Fitting a minibinder to the ribonuclease P protein

A protein surface that mixes long, positively charged side chains with exposed aromatic and aliphatic groups poses a double problem. A binder must cover the nonpolar groups closely, and it must also find partners for the polar groups it takes out of water. Our example is a site on the protein component of ribonuclease P from Bacillota, approached with a minibinder of 78 residues. All the structures and outcomes that follow are computed predictions, and none has been measured.

The target sequence is: MKFSVSMKKNHEFRRLYAKGKSAATPSLVVYFRQTNRDYNKLGVTVSTKVGNAVKRNLVRRRLREIYRLNEERIPKGIDMVVVARQKSPYVSYAELEKAYLYACSRLQILSDLPKSGDNG

The starting binder is: DDEETASIIRDAINLQPDMDLDVISHGDEDKGEPVTIAVIIFLENGYNAESFVATGKTTEAAPEAIMKKMEKALKKLQ

Modelled complex:
């Protein structure tokens, strides 16, 4: 990740759940909070409803990859927590990415990138 | 244990038919860490959410604290 680190501290997750802005979809929830830092913290958590440890780890890895590949569309200086819901291991990677981007758009933290190859 | 905590919270909360919830825990009681429980209530077929969080010394103490907060807040939403 270019300007993000993993969120590790319990109280950081707690603050996002208590005071962060959120956008929900059927497969995930995105929380974010503006900070005074010039870098981001990303936390990924998985609902207790998500099956076994293998499925929980798969979903966690997918969400971190989705974040990493879209990191440049997210503002610098935020904390984010992404919560995987029960459906998350049963939807495709593409559907999960669409849900993530939709949630970020609803929170107004997703910028549009110009398409390469348009008339310049 | 996380699923047992979620079941206790579901049983204690009288959810309306159009609501759902997820429970998330942070912290490892076995390592002496405080336990934080977050409950996320989903509204509008999963497109709106309210979340509640509490921290306790054990996995048993945190659910009780969070249920008190949730019951108070849910009454105001209804």
């Amino acid at each position: 990740m270019k300007f993000s680190v993993s969120m590790k501290k319990n109280h950081e997750f707690r603050r996002l759940y208590a005071k962060g802005k959120s956008a929900a979809t059927p497969s995930l929830v995105v929380y974010f909070r503006q900070t005074n830092r010039d870098y981001n913290k990303l936390g990924v958590t998985v609902s207790t409803k998500v099956g076994n440890a293998v499925k929980r780890n798969l979903v966690r890895r997918r969400l971190r990859e989705i974040y990493r590949l879209n990191e440049e569309r997210i503002p610098k200086g935020i904390d984010m927590v992404v919560v995987a819901r029960q459906k998350s291991p049963y939807v495709s990677y593409a559907e999960l990415e669409k849900a993530y981007l939709y949630a970020c758009s609803r929170l107004q933290i997703l910028s549009d990138l110009p398409k390469s190859g348009d008339n310049g | 244990d996380d699923e047992e905590t979620a079941s206790i919270i579901r049983d204690a909360i009288n959810l309306q038919p159009d609501m759902d919830l997820d429970v998330i825990s942070h912290g490892d009681e076995d390592k002496g860490e405080p336990v934080t429980i977050a409950v996320i209530i989903f509204l509008e077929n999963g497109y709106n959410a309210e979340s509640f969080v509490a921290t306790g010394k054990t996995t048993e103490a945190a659910p009780e604290a969070i249920m008190k907060k949730m019951e108070k807040a849910l009454k105001k939403l209804q």

The binder presents three strands to the target. The first pairs its backbone at V23 with target T48, while the second and third reach across target Y17, Y31 and their neighbors. Each mutant is made from, and compared with, the working design, meaning the best design so far.

We begin with D2S, in the binder's first helix, where the aspartate rests against target T48. The predicted effect is neutral, and the replacement is not kept. Serine only grazes T48, and binder D22 loses its salt bridge to target K49, so neither contact seems to matter much.

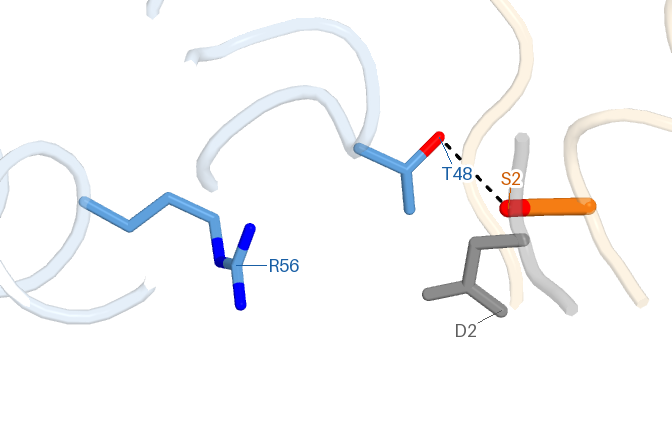
D2S near target T48 and R56, with the old side chain in gray, the new one in orange and target residues in blue. These views use one predicted model apiece and draw its polar contacts as dashes; the text counts only contacts that most of the models share.

In D22L/I24W/N48S, two replacements fall on the first strand and one on the third. D22 hydrogen-bonds to target S47 and forms salt bridges with K49 and R85, I24 lies against target Y17, T45 and V83, and N48 just brushes target A24. This mutant is a poorer predicted binder and is dropped. It has no reliable modelled placement on the target. Lost charge pairing and excess bulk are both plausible causes, but the replacements cannot be judged separately.

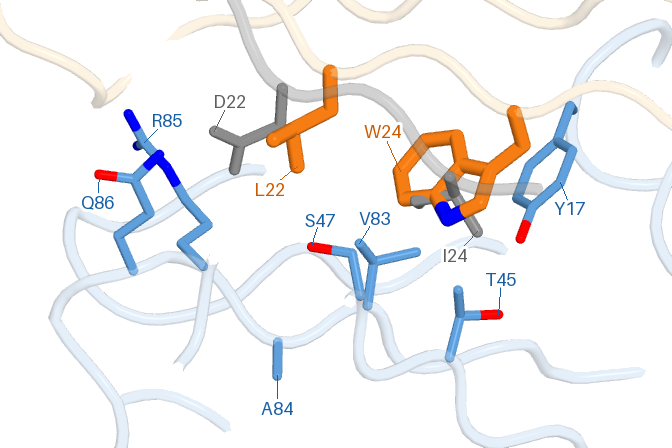
I24W and D22L among target residues including Y17, T45, S47, V83 and R85.

S51H changes a third-strand serine that touches target Y31 and hydrogen-bonds to the backbone of target Y17. The replacement is expected to hurt, so serine stays. The predicted complex becomes uncertain, perhaps because an imidazole ring is hard to fit beside the two tyrosines.

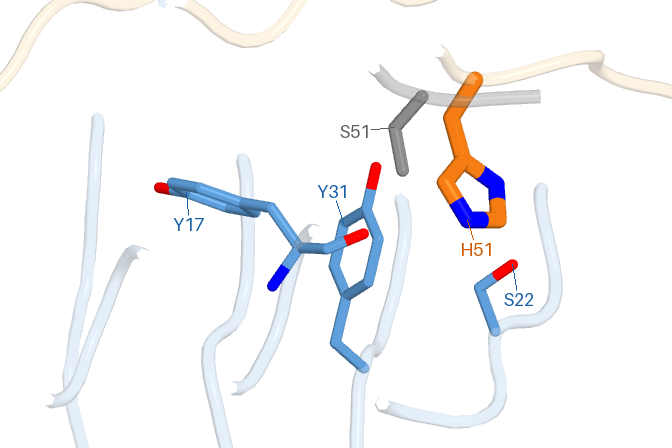
S51H with target Y17, S22 and Y31.

L21F alters a first-strand leucine whose contact is a backbone hydrogen bond to target K49. The predicted effect is strongly positive, and this mutant becomes the working design. Phenylalanine keeps the bond and also lies against K49, plausibly using the lysine's methylene groups as a nonpolar surface. Binder D22 now packs against target R85 and bonds to the backbone of Q86, and binder I24 reaches target V46. K49 loses its salt bridges with binder D20 and D22, but also its closeness to the like charge of binder R10. The gain may therefore reflect better seating of the whole strand.

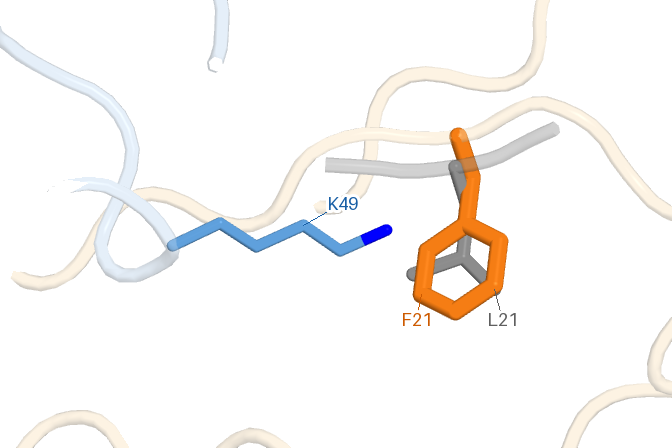
L21F beside target K49.

S51P replaces the third-strand serine, which now touches and hydrogen-bonds to target Y31. The result is a much poorer predicted binder, and it is set aside. Proline contacts target Y17 instead, and binder R10 again sits near target K49. Losing the hydrogen bond and restricting the strand's backbone could both be costly in this setting.

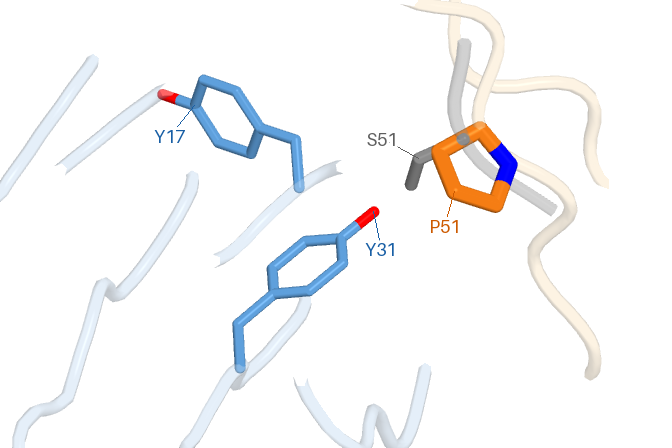
S51P with target Y17 and Y31.

D18S lies in a binder loop, at an aspartate with no consistent target contact. It is expected to hurt considerably and is not adopted. Serine makes no lasting contact either, but binder D22 and I24 lose the contacts they gained with L21F. The loop may influence how the neighboring strand sits, though no direct contact explains the result.

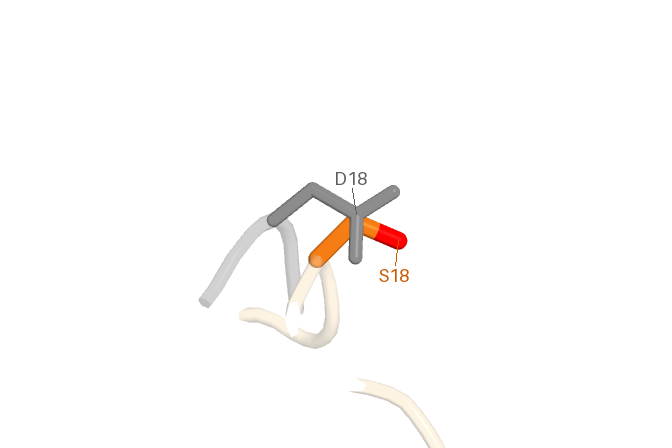
D18S, with no target residue near enough to be drawn.

H26E acts on the first strand, where histidine nestles against target F13, Y17 and T45 and hydrogen-bonds to Y17. The predicted effect is strongly negative, and histidine is retained. No dependable bound arrangement emerges. A likely reason is that a carboxylate is expensive to remove from water and cannot reproduce a ring's packing in this aromatic patch.

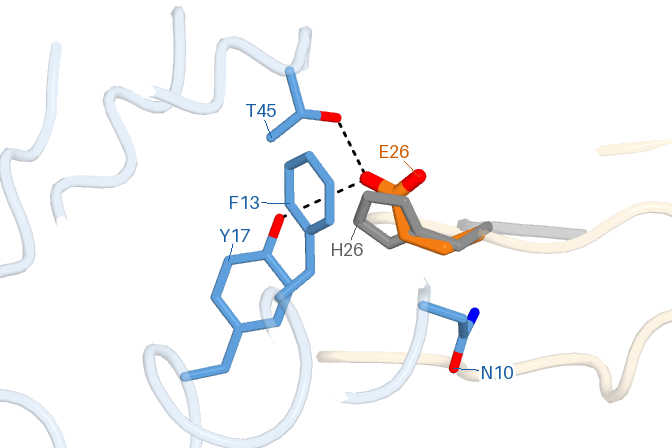
H26E with target N10, F13, Y17 and T45.

With I24R, a long, charged side chain replaces an isoleucine that contacts target T45, V46, S47 and V83. This is a poorer predicted binder, so the working design stands. Arginine hydrogen-bonds to T45 and the backbone of V46, and binder E3 gains a salt bridge with target R56. However, the V83 contact disappears, as do the packing of binder F21 on target K49 and the salt bridge from binder D22 to target R85. New polar bonds apparently do not repay the disturbed fit.

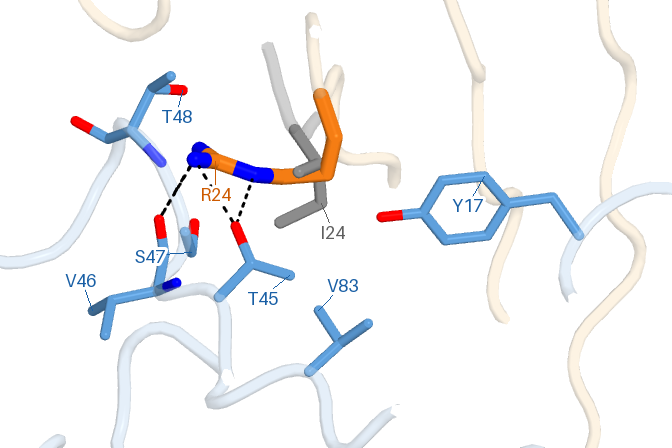
I24R among target Y17, T45, V46, S47, T48 and V83.

A49M lengthens a third-strand residue that scarcely reaches target S22 and A24. Predicted binding is essentially unchanged, and alanine stays. Methionine packs against target S22, A24, V29 and Y31, while binder I24 and S51 give up some of their packing. The gains and losses may simply cancel.

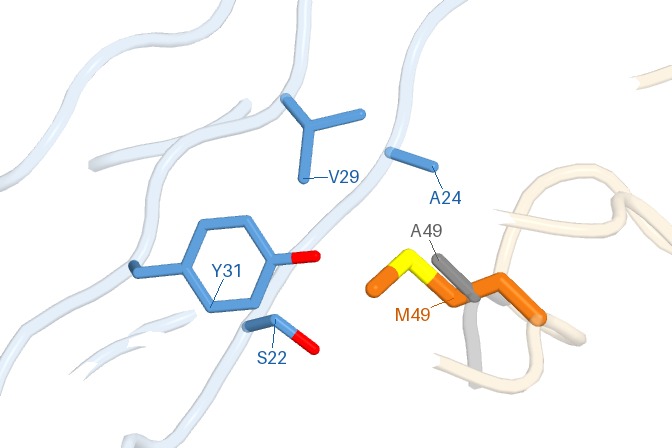
A49M with target S22, A24, V29 and Y31.

Y47G removes a third-strand ring that lies across target T25, P26 and Y102. The replacement is expected to hurt badly and is discarded. The binder can no longer be placed with confidence. This suggests that the tyrosine anchors its end of the sheet, although glycine's flexibility could also loosen the strand.

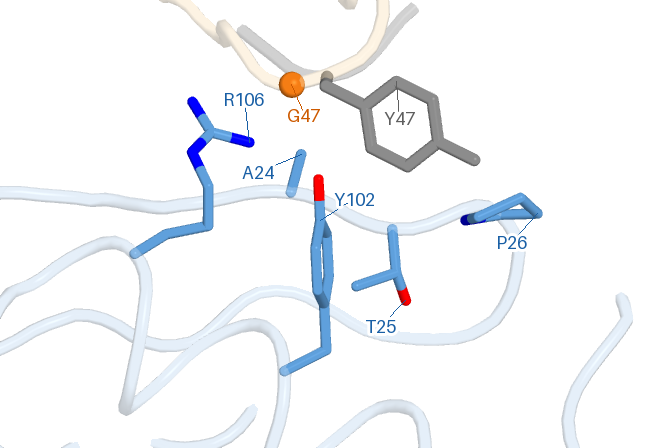
Y47G with target A24, T25, P26, Y102 and R106.

N14G/H26E/S51H combines a first-helix position that has no regular target contact with the histidine facing target F13, Y17 and T45 and the serine bonded to target Y31. The predicted effect is strongly negative, and none of the three is kept. Again the bound geometry is unresolved. H26E and S51H are each unfavorable alone, so we learn nothing separate about N14G.

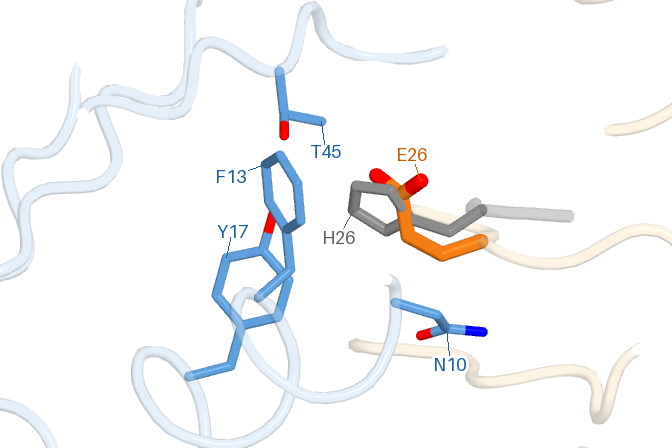
H26E from the triple mutant, with target N10, F13, Y17 and T45.

H26L puts a nonpolar side chain in place of the histidine that touches target F13 and T45 and bonds to Y17. It gives a poorer predicted binder and is not carried forward. Leucine contacts target N10, F13, R14 and Y17 but cannot make the hydrogen bond, and binder F21 and D22 lose packing further along the strand. Taken with H26E, this suggests that the site prefers a flat ring with a polar edge.

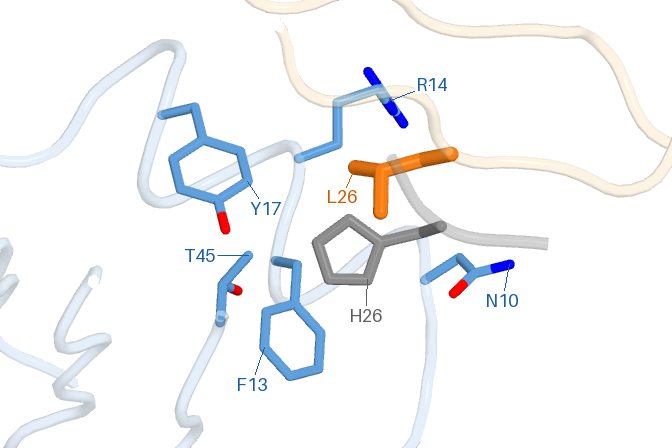
H26L among target N10, F13, R14, Y17 and T45.

D18S/M19E/I66V changes two loop residues and one in the second helix, none of them in steady contact with the target. The combination is expected to help, and all three replacements join F21 in the working design. The backbone of S18 bonds to target K49. E19 bonds through its backbone to target R85, and it packs and forms a salt bridge with target K87. V66 makes no regular contact, and binder D20 loses its salt bridge to R85. A newly engaged loop is a reasonable explanation, but no single replacement can take the credit. Notice that D18S alone has the opposite predicted effect.

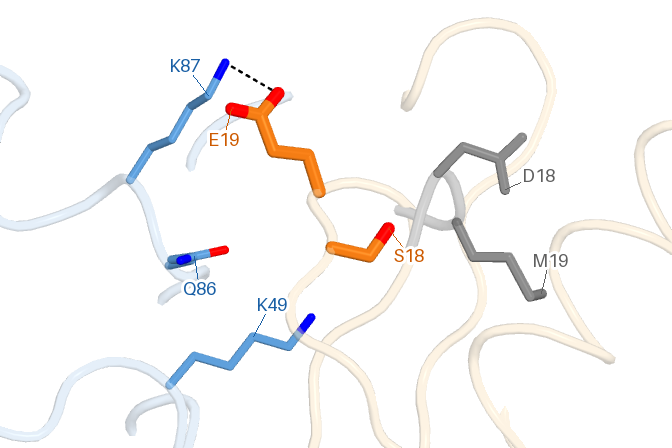
M19E and D18S with target K49, Q86 and K87, the old binder laid onto the new pose.

L43P falls in the second strand, at a leucine without a persistent target contact. Its predicted effect is negative, so leucine remains. Proline has no such contact either, while binder I24 gains packing on target Y17 and binder Y47 a backbone bond to target A24. These contacts do not explain the loss; proline may strain the binder's own sheet.

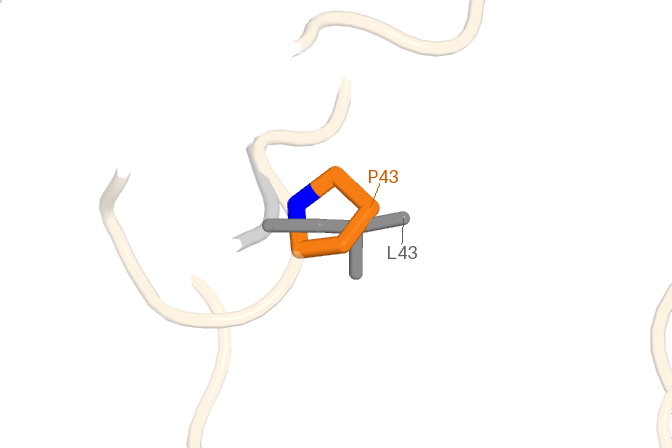
L43P, with no target residue close enough to show.

I24F places an aromatic ring where isoleucine now meets target T45, S47 and V83. The mutant is a far poorer predicted binder and is rejected. No trustworthy complex is obtained. Since arginine and the tryptophan-containing mutant also fare poorly, the space here is probably too tight for larger side chains.

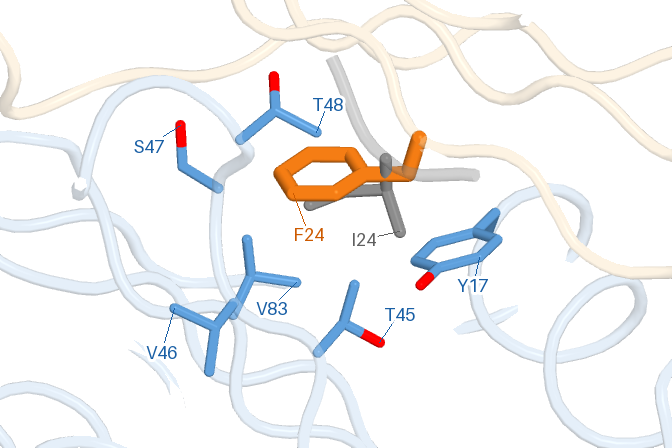
I24F among target Y17, T45, V46, S47, T48 and V83.

S51P is now made in the design with the altered loop, where the serine touches target Y17 and hydrogen-bonds to Y31. The predicted effect is positive, and proline enters the working design. It rests on Y17, as it did before, but this time binder S18 and F21 gain backbone bonds to target Q86, and binder D22 packs against Q86. Perhaps proline shifts the sheet in a way that only the altered loop can exploit. The same replacement can thus change sign with its background.

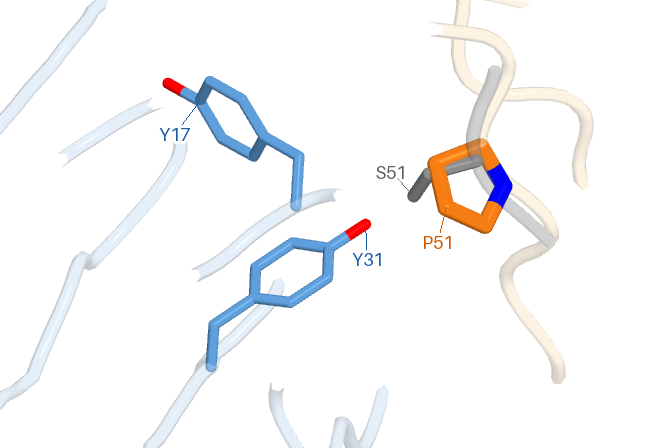
S51P in the newer background, with target Y17 and Y31.

F21M/H26E/P51N changes the ring lying on target K49, the histidine against target F13, Y17 and T45, and the proline on Y17. Together they are expected to hurt greatly, and the working design is unchanged. Methionine keeps the backbone bond to K49 but loses the packing and the bond to target Q86. Glutamate hydrogen-bonds to Y17 and T45 without packing on them, and asparagine bonds to target Y31 and the backbone of Y17. Added hydrogen bonds again seem a poor trade for lost packing, though the blame cannot be apportioned.

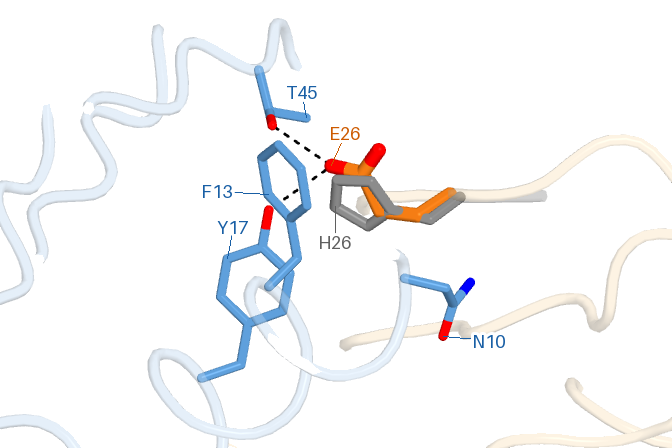
H26E from F21M/H26E/P51N, with target N10, F13, Y17 and T45.

The best design overall carries D18S/M19E/L21F/S51P/I66V. It is a far better predicted binder than the start, and its interface is modelled with confidence.

Its sequence is: DDEETASIIRDAINLQPSEDFDVISHGDEDKGEPVTIAVIIFLENGYNAEPFVATGKTTEAAPEAVMKKMEKALKKLQ

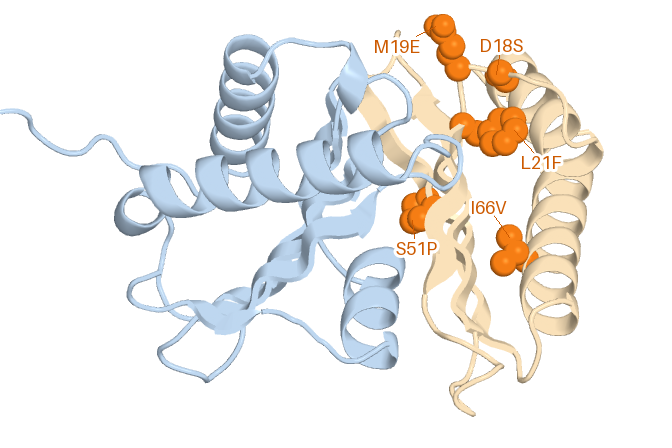
The whole final complex, with the target in pale blue, the binder in pale orange and the side chains that differ from the start as orange spheres.

For this target, the predictions favor a sheet whose first strand pairs with target T48. Along that strand, they favor an aromatic residue at binder position 21 against target K49, a compact branched hydrophobe at 24 against target T45 and V83, and histidine at 26 beside target F13 and Y17. Tyrosine at 47 appears to anchor the sheet at target P26 and Y102. Binder D22 pairs with target R85, and binder I40 and F42 cover target Y31, V83 and V29, although none of these three is tested alone. A loop that offers its backbone to target K49, R85 and Q86 accompanies the best designs, and proline at 51 is favored only with D18S/M19E/I66V in place. The predictions disfavor larger side chains at 24, glutamate or leucine at 26, glycine at 47, histidine at 51 and proline at 43, and more generally the sacrifice of close packing for extra polar bonds.